Designing a minibinder against a DUF2299 domain protein from Geoglobus

A lysine on one strand of the target, a DUF2299 domain-containing protein from Geoglobus, is surrounded by side chains from two helices of a 63-residue minibinder. The site spreads from there across neighbouring strands and loops. All structures and outcomes here come from computer prediction, and none is measured in a laboratory.

Target sequence: MNFKEMVRNWLMDEGFFKKEVEDENADFHFIIEVSPGSGQVIDVIAPKGRDLLLVASGIKLSDEHYAKVMGLSEKEREKLMWEIRFDLLFLATEFQIVPDAMNPQLFQFTRKLYPEDLTRQVLMDAISEVHKCKLYVVWKMRQKFDRMSGGEEVMYR

Starting binder sequence: MEEEVKKIVEEIIKYLNKRGFKINLSEKTKKKVTKYILAYMEGEEFTFDQLIQIFVIFLLIYL

Backbone model:
Amino acid sequence: MNFKEMVRNWLMDEGFFKKEVEDENADFHFIIEVSPGSGQVIDVIAPKGRDLLLVASGIKLSDEHYAKVMGLSEKEREKLMWEIRFDLLFLATEFQIVPDAMNPQLFQFTRKLYPEDLTRQVLMDAISEVHKCKLYVVWKMRQKFDRMSGGEEVMYR
Amino acid sequence: MEEEVKKIVEEIIKYLNKRGFKINLSEKTKKKVTKYILAYMEGEEFTFDQLIQIFVIFLLIYL
């Protein structure tokens, strides 16, 4: 069984597989959902010319949370963004704040996996970690800016 | 279909640039990202926010 089909079968067996995407820049590109029907997708990509597998996903701040972050003073925003950076620092998943930390429109999470070391467990751990990074961003924003659990929470999809 | 997705790509670029991105893509690159997003949208419904997330994956991973 080739590498692509091994990965596909693991994703299908776990119930994560959503579809394959035609991607001229990749040997293969799968889209998964950890929670089927959630609309929160994670990409599993084997880029051409590189001997690696990427588990990648981004989470865009809602317009409401973005406005609240940008409404903070520069000092308070910088403090919040350093807190977030340190919360994420020691994970194996890499992150980028786009376009930059003082203007956090989107958080991009990427975990690099090497096929020679890849097992089902390693892949599933990477998927779980990327998923949790997205949950962290949503929960951090809700905790900081949403008033109470019975009130209006900002929705993410 | 491809023309509709190209319009969506233009709207994503406008949205992001209004918010401090500085995205200036050649027509060749816009066509590539249009095909990339079109592949996602076949058989699936995605929100504008989800399409922005997909667009940024293209920027960060392939550009």

That lysine is the target's Lys60, met at the start by the binder's Tyr15, Asp49, Ile52 and Gln53. Every swap is made in the binder, and each variant is compared with the template, the best design up to that point.

1. Q: What happens when glutamine 53, in helix 3, is changed to alanine? A: The variant ranks far worse. Gln53 lies along the target's Gly58, Ile59 and Lys60, hydrogen bonding to the backbone of Gly58 and Lys60. With alanine, no reliable binding arrangement emerges. A methyl group probably lacks the reach and polarity needed here, and the starting design remains the template.

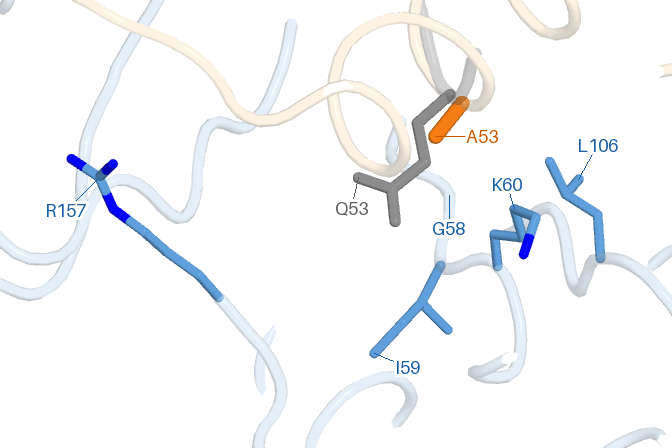
Glutamine 53 to alanine near target Gly58, Ile59 and Lys60, with the old side chain in gray, the new one in orange and target residues in blue. Throughout, dashed lines are the polar contacts of just the one model drawn; a bond that most other predictions lack is treated as absent in the text.

2. Q: How does the binder fare with tyrosine 15 to phenylalanine in helix 1, plus phenylalanine 58 to isoleucine in helix 3? A: It scores below the template, and the pair is dropped. Phe15 still rests on the target's Lys60 but, lacking a hydroxyl, loses the hydrogen bonds to Lys60 and Asp63. Position 58 goes from grazing the target's Asn25 to making no lasting contact. The missing hydroxyl is a plausible cause, though the two swaps cannot be separated.

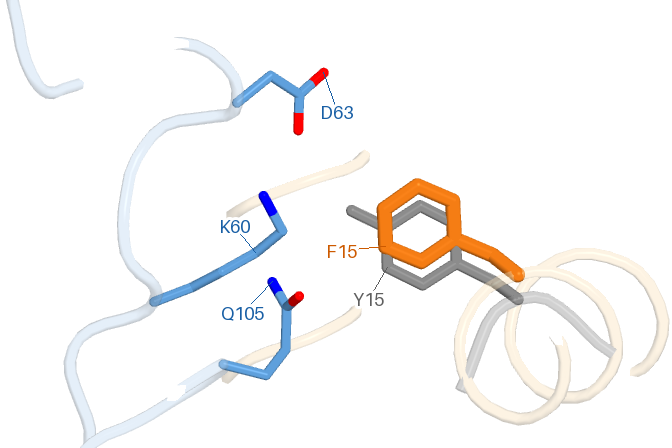
Tyrosine 15 to phenylalanine, with target Lys60, Asp63 and Gln105.

3. Q: What comes of lysine 14 to glutamate in helix 1, together with glutamine 53 to lysine? A: The pair is predicted to boost binding greatly. Position 14 has no persistent target contact in either form. Lys53 gives up glutamine's hydrogen bonds, stays against the target's Lys60 and bonds to the backbone of its Arg157, despite the like charge of target Lys134 nearby. The binder's Lys35 also gains a salt bridge to the target's Glu24, while a few contacts elsewhere fade. Lysine's reach may help, but so may the charge reversal at position 14. Both swaps enter the template.

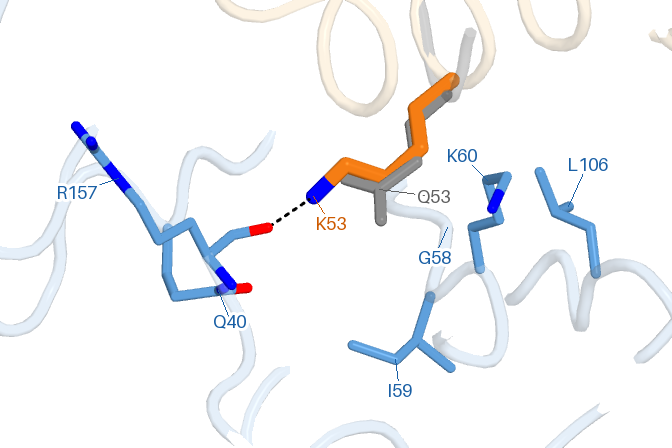
Glutamine 53 to lysine, with target Gly58, Lys60 and Arg157.

4. Q: What is the effect of glutamate 44 to tyrosine, in the loop before helix 3? A: This variant ranks far worse and is set aside. Glu44 forms salt bridges with the target's Lys18 and Lys19. Tyrosine lies against both and hydrogen bonds to the Lys18 backbone, but carries no charge. The binder's Ala39 and Tyr40 regain hydrogen bonds, while its Lys35 loses its salt bridge. The neighbouring lysines appear to favor an acidic partner over an aromatic one.

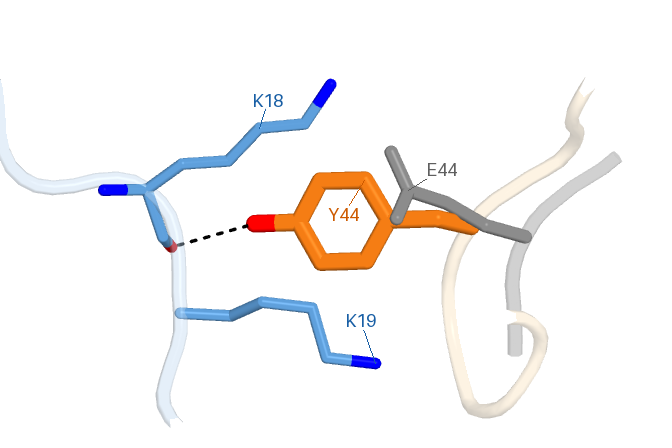
Glutamate 44 to tyrosine beside target Lys18 and Lys19.

5. Q: And tyrosine 62 to arginine, at the end of helix 3? A: The swap is predicted to be very damaging, so Tyr62 stays. The tyrosine hydrogen bonds to the target's Asp23 and sits against Asp23 and Asn25. Arginine could in principle pair with that aspartate, yet the complex can no longer be placed with confidence. The shape of the ring and the position of its hydroxyl may matter more than an opposite charge.

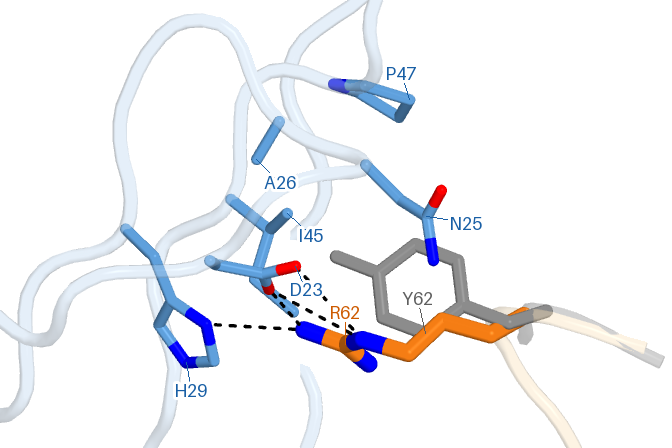
Tyrosine 62 to arginine, with target Asp23, Asn25 and His29.

6. Q: What does isoleucine 52 to leucine do in helix 3? A: It is predicted to diminish binding, and the template keeps Ile52. Both isomers lean on the target's Lys60, but with leucine the adjacent binder residue, Lys53, loses its own contact with Lys60. Moving the side-chain branch may disturb the local fit, although the contacts offer only a thin explanation.

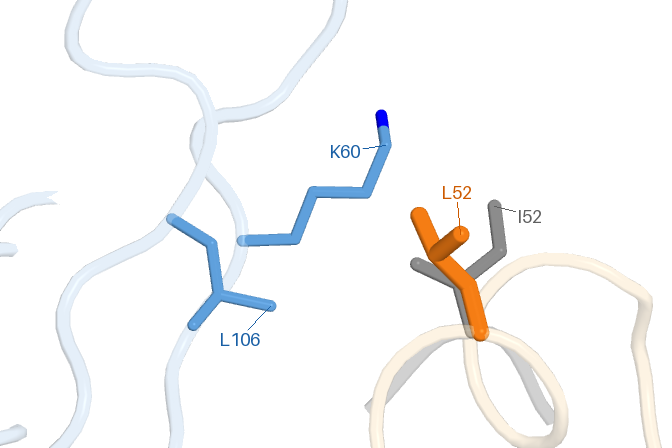
Isoleucine 52 to leucine, with target Lys60 and Leu106.

7. Q: Where does tyrosine 40 to valine, in helix 2, leave the design? A: It ranks about level with the template, which stays unchanged. Tyr40 covers the target's Val21, His29, Ile31 and Asp43 and hydrogen bonds to Asp43. Valine retains only the Val21 contact and a backbone hydrogen bond with the target's Lys19. The ring seems dispensable here, a reminder that a side chain can touch a broad surface without being essential.

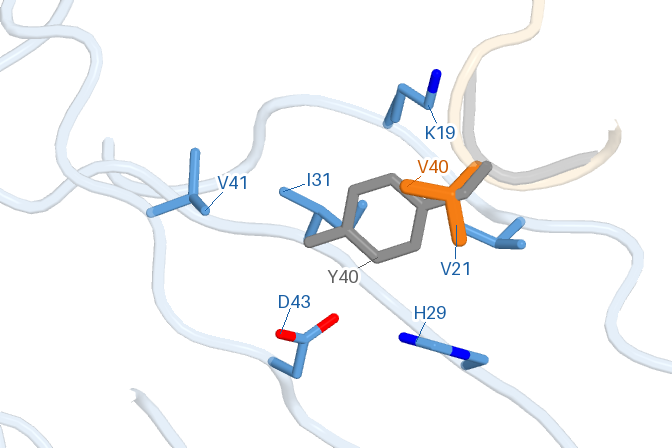
Tyrosine 40 to valine among target Lys19, Val21, His29, Ile31 and Asp43.

8. Q: How does isoleucine 61 to threonine, late in helix 3, compare? A: The swap is predicted to be tolerated, with no real gain, and is not adopted. Ile61 nestles against the target's Leu54, whereas the smaller, more polar threonine only brushes Leu54 and Arg50. This hydrophobic contact apparently contributes little.

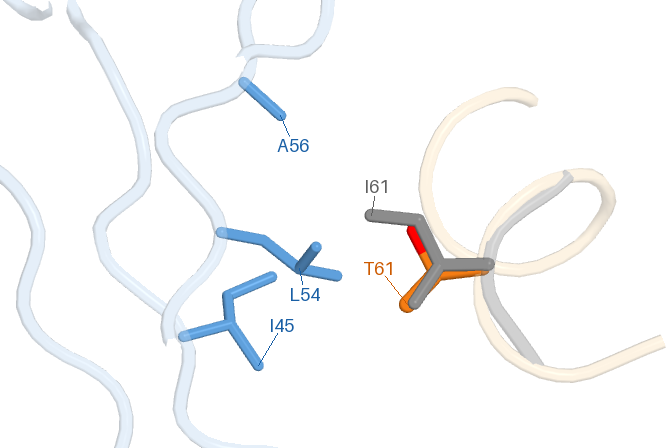
Isoleucine 61 to threonine, with target Ile45, Leu54 and Ala56.

9. Q: What follows from aspartate 49 to asparagine and phenylalanine 58 to methionine, both in helix 3? A: The variant scores far below the template and is discarded. Asp49 lies against the target's Lys60 and forms a salt bridge with it, while Phe58 only skims the target's Asn25. After the swaps, the binder has no dependable placement. Neutralizing the aspartate is the natural suspect, but both variants that replace Phe58 fare poorly, so that ring may matter too, perhaps for the binder's own fold.

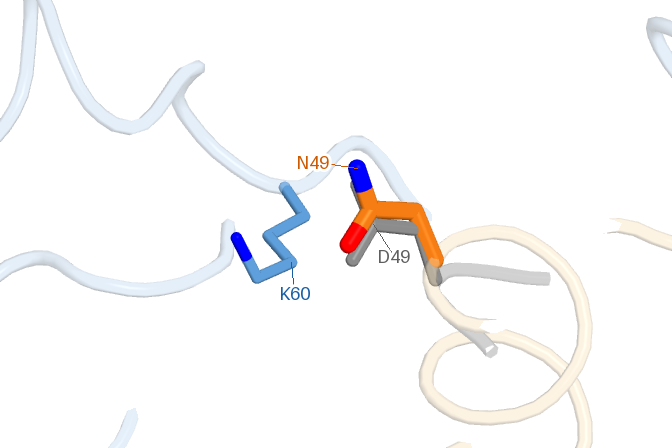
Aspartate 49 to asparagine beside target Lys60.

10. Q: What about glutamine 50 to histidine, in helix 3? A: It ranks far worse, and Gln50 is retained. Glutamine hydrogen bonds to the backbone of the target's loop residue Gly39, and histidine trades that bond for contact with the target's Val41. The binder's Arg19 and Lys53 also lose contacts, with target Asn103 and Lys60 respectively. A flexible amide probably reaches this backbone more easily than a rigid ring can.

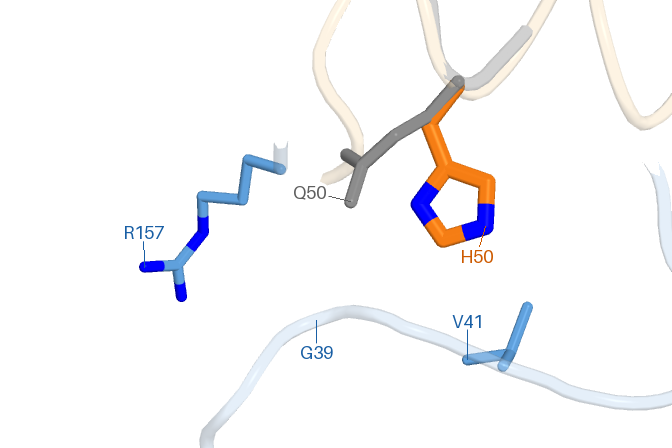
Glutamine 50 to histidine, with target Gly39, Val41 and Arg157.

11. Q: What results from arginine 19 to asparagine in helix 1, with tyrosine 36 to phenylalanine in helix 2? A: Together they are predicted to diminish binding, and neither is kept. Asn19 preserves arginine's contact with the target's Gln105 and adds a hydrogen bond there, but the backbone bond with target Asn103 disappears. Phe36 sits on the target's Asp23 and His29 as tyrosine does. The binder's Tyr15 also loses its bond to target Asp63. These changes point tentatively to position 19, though neither swap is tested alone.

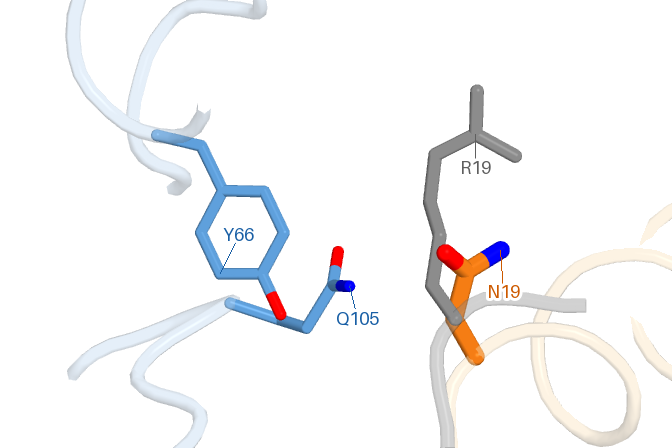
Arginine 19 to asparagine, with target Tyr66 and Gln105.

12. Q: How does lysine 35 to arginine, in helix 2, turn out? A: It scores about the same, so the template keeps Lys35. Arginine maintains the salt bridge to the target's Glu24 without lysine's close packing, and the binder's Arg19 picks up a backbone hydrogen bond with target Gln105. Either positive side chain seems to suit this acidic loop.

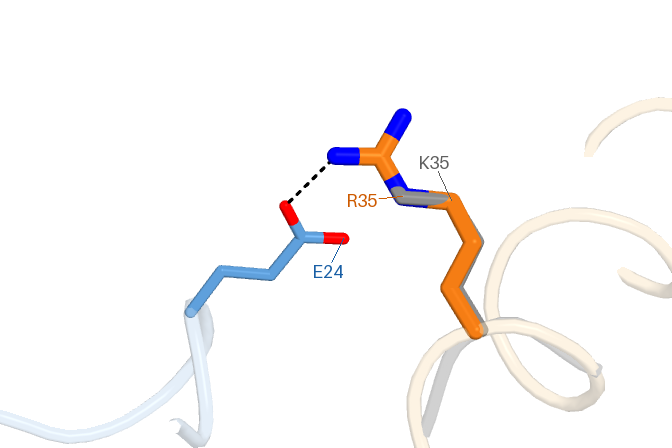
Lysine 35 to arginine beside target Glu24.

13. Q: What happens with phenylalanine 21 to histidine, in the loop after helix 1, and alanine 39 to isoleucine in helix 2? A: The combination is predicted to be highly damaging and is left behind. Phe21 rests on the target's Val98, Pro99 and Gln105, while Ala39 lightly touches its Val21 and Glu22. The variant yields no trustworthy complex to inspect. Histidine may fit poorly, or the branched isoleucine may crowd the target loop, and this result cannot distinguish the two.

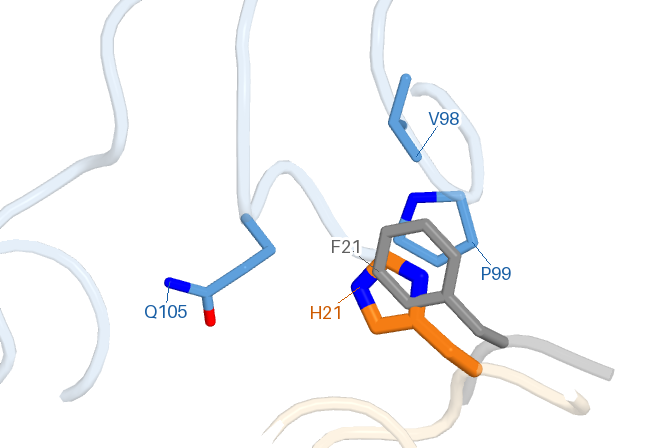
Phenylalanine 21 to histidine, with target Val98, Pro99 and Gln105.

14. Q: What does phenylalanine 21 to serine do on its own? A: It ranks better. Serine abandons the ring's packing against the target's Val98, Pro99 and Gln105 and hydrogen bonds to Gln105 instead. The binder's Leu16 and Arg19 gain backbone hydrogen bonds with that same glutamine, and its Lys53 shifts from target Lys60 to Gly58. A small polar side chain plausibly lets the end of helix 1 settle around Gln105. Ser21 joins the template.

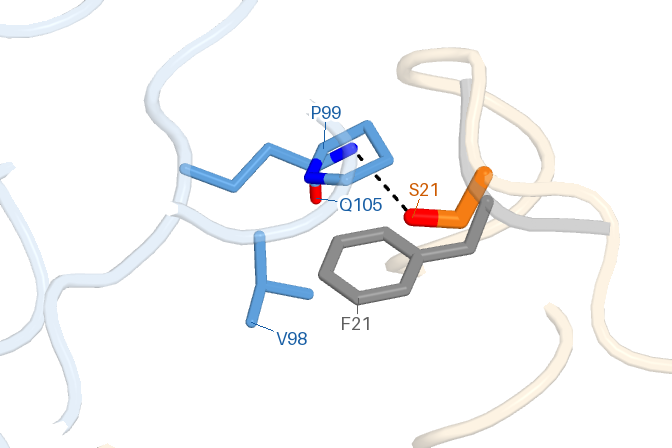
Phenylalanine 21 to serine, with target Val98, Pro99 and Gln105.

15. Q: How does the design respond to alanine 39 to asparagine? A: The swap is predicted to be neutral and is not carried forward. Alanine makes only glancing contact with the target's Lys19, Val21 and Glu22. Asparagine lies against Glu22 and hydrogen bonds to its backbone. That bond may merely replace one the amide would otherwise make with water.

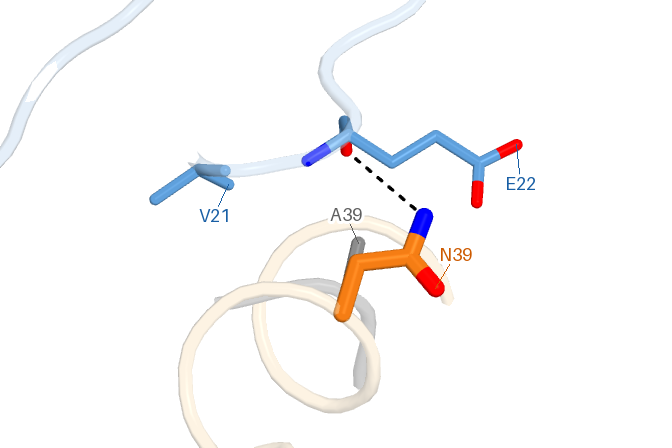
Alanine 39 to asparagine near target Val21 and Glu22.

16. Q: What comes of leucine 16 to threonine in helix 1, alongside lysine 53 to tryptophan? A: The variant scores far below the template, and both swaps are dropped. Thr16 keeps the backbone hydrogen bond with the target's Gln105. Trp53 still touches target Gly58 but loses the bond to the Arg157 backbone, and the binder's Arg19 and Lys35 lose their links to target Asn103 and Glu24. The bulky ring may be a poor substitute for a flexible polar chain, although threonine could also unsettle helix 1.

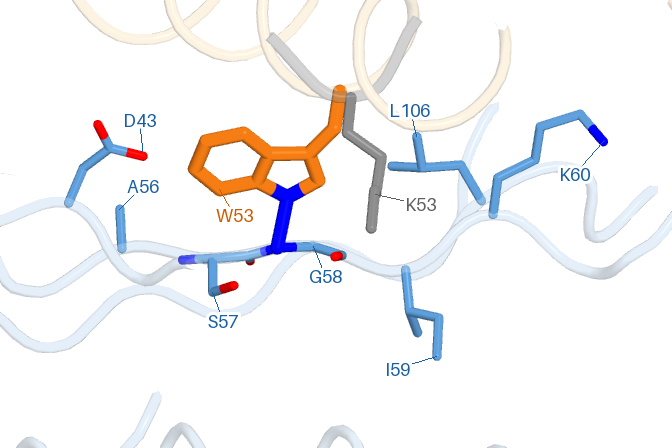
Lysine 53 to tryptophan, with target Gly58, Ile59 and Lys60.

17. Q: What is the effect of isoleucine 57 to leucine, in helix 3? A: The swap is predicted to be advantageous. Ile57 only grazes the target's Asp43, Ile45 and Gln108, whereas leucine settles against Asp43. Branching farther from the backbone probably brings its methyl groups closer to the target strand. Leu57 is taken into the template.

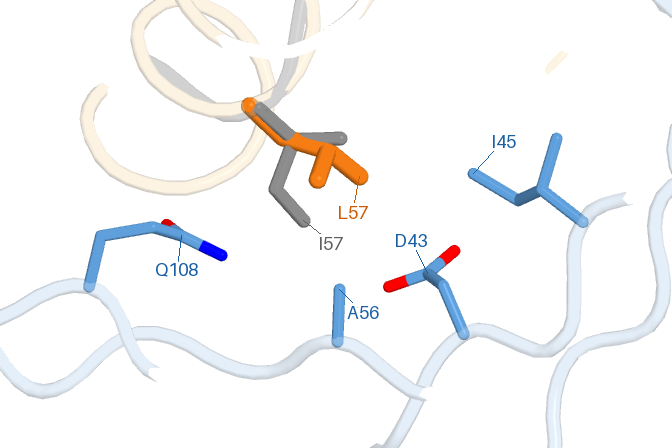
Isoleucine 57 to leucine, with target Asp43, Ile45, Ala56 and Gln108.

Variant 17 is the best design overall. It carries lysine 14 to glutamate, phenylalanine 21 to serine, glutamine 53 to lysine and isoleucine 57 to leucine. It ranks far better than the starting binder, and its interface is predicted with confidence.

Final binder sequence: MEEEVKKIVEEIIEYLNKRGSKINLSEKTKKKVTKYILAYMEGEEFTFDQLIKIFVLFLLIYL

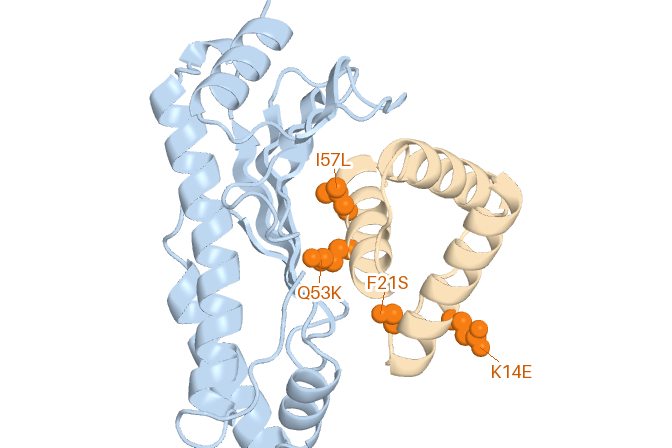
The whole final complex, with the target in pale blue, the binder in pale orange and side chains that differ from the start as orange spheres.

For this target, the predictions favor a binder that builds much of its interface on helix 3. They favor glutamine at binder position 50 for the target's Gly39 backbone, a long, flexible polar residue at 53 beside its Gly58, leucine at 57 against its Asp43, and tyrosine at 62 for its Asp23. Around the target's Lys60 they favor Ile52, and probably Tyr15 and Asp49, though those two are changed only in pairs. Lys53 likewise shares its credit with Glu14.

Beyond that core, the predictions favor an acid at binder position 44 facing the target's Lys18 and Lys19, and a small hydrogen-bonding residue at 21 for its Gln105. Position 35 accepts lysine or arginine opposite target Glu24, while binder positions 39, 40 and 61 tolerate asparagine, valine and threonine respectively.

The single swaps to avoid, by these predictions, are tyrosine at 44, histidine at 50, leucine at 52, alanine at 53 and arginine at 62. Tryptophan at 53, isoleucine at 39, asparagine at 19 and replacements for Phe58 deserve caution, since they appear only in pairs that rank worse.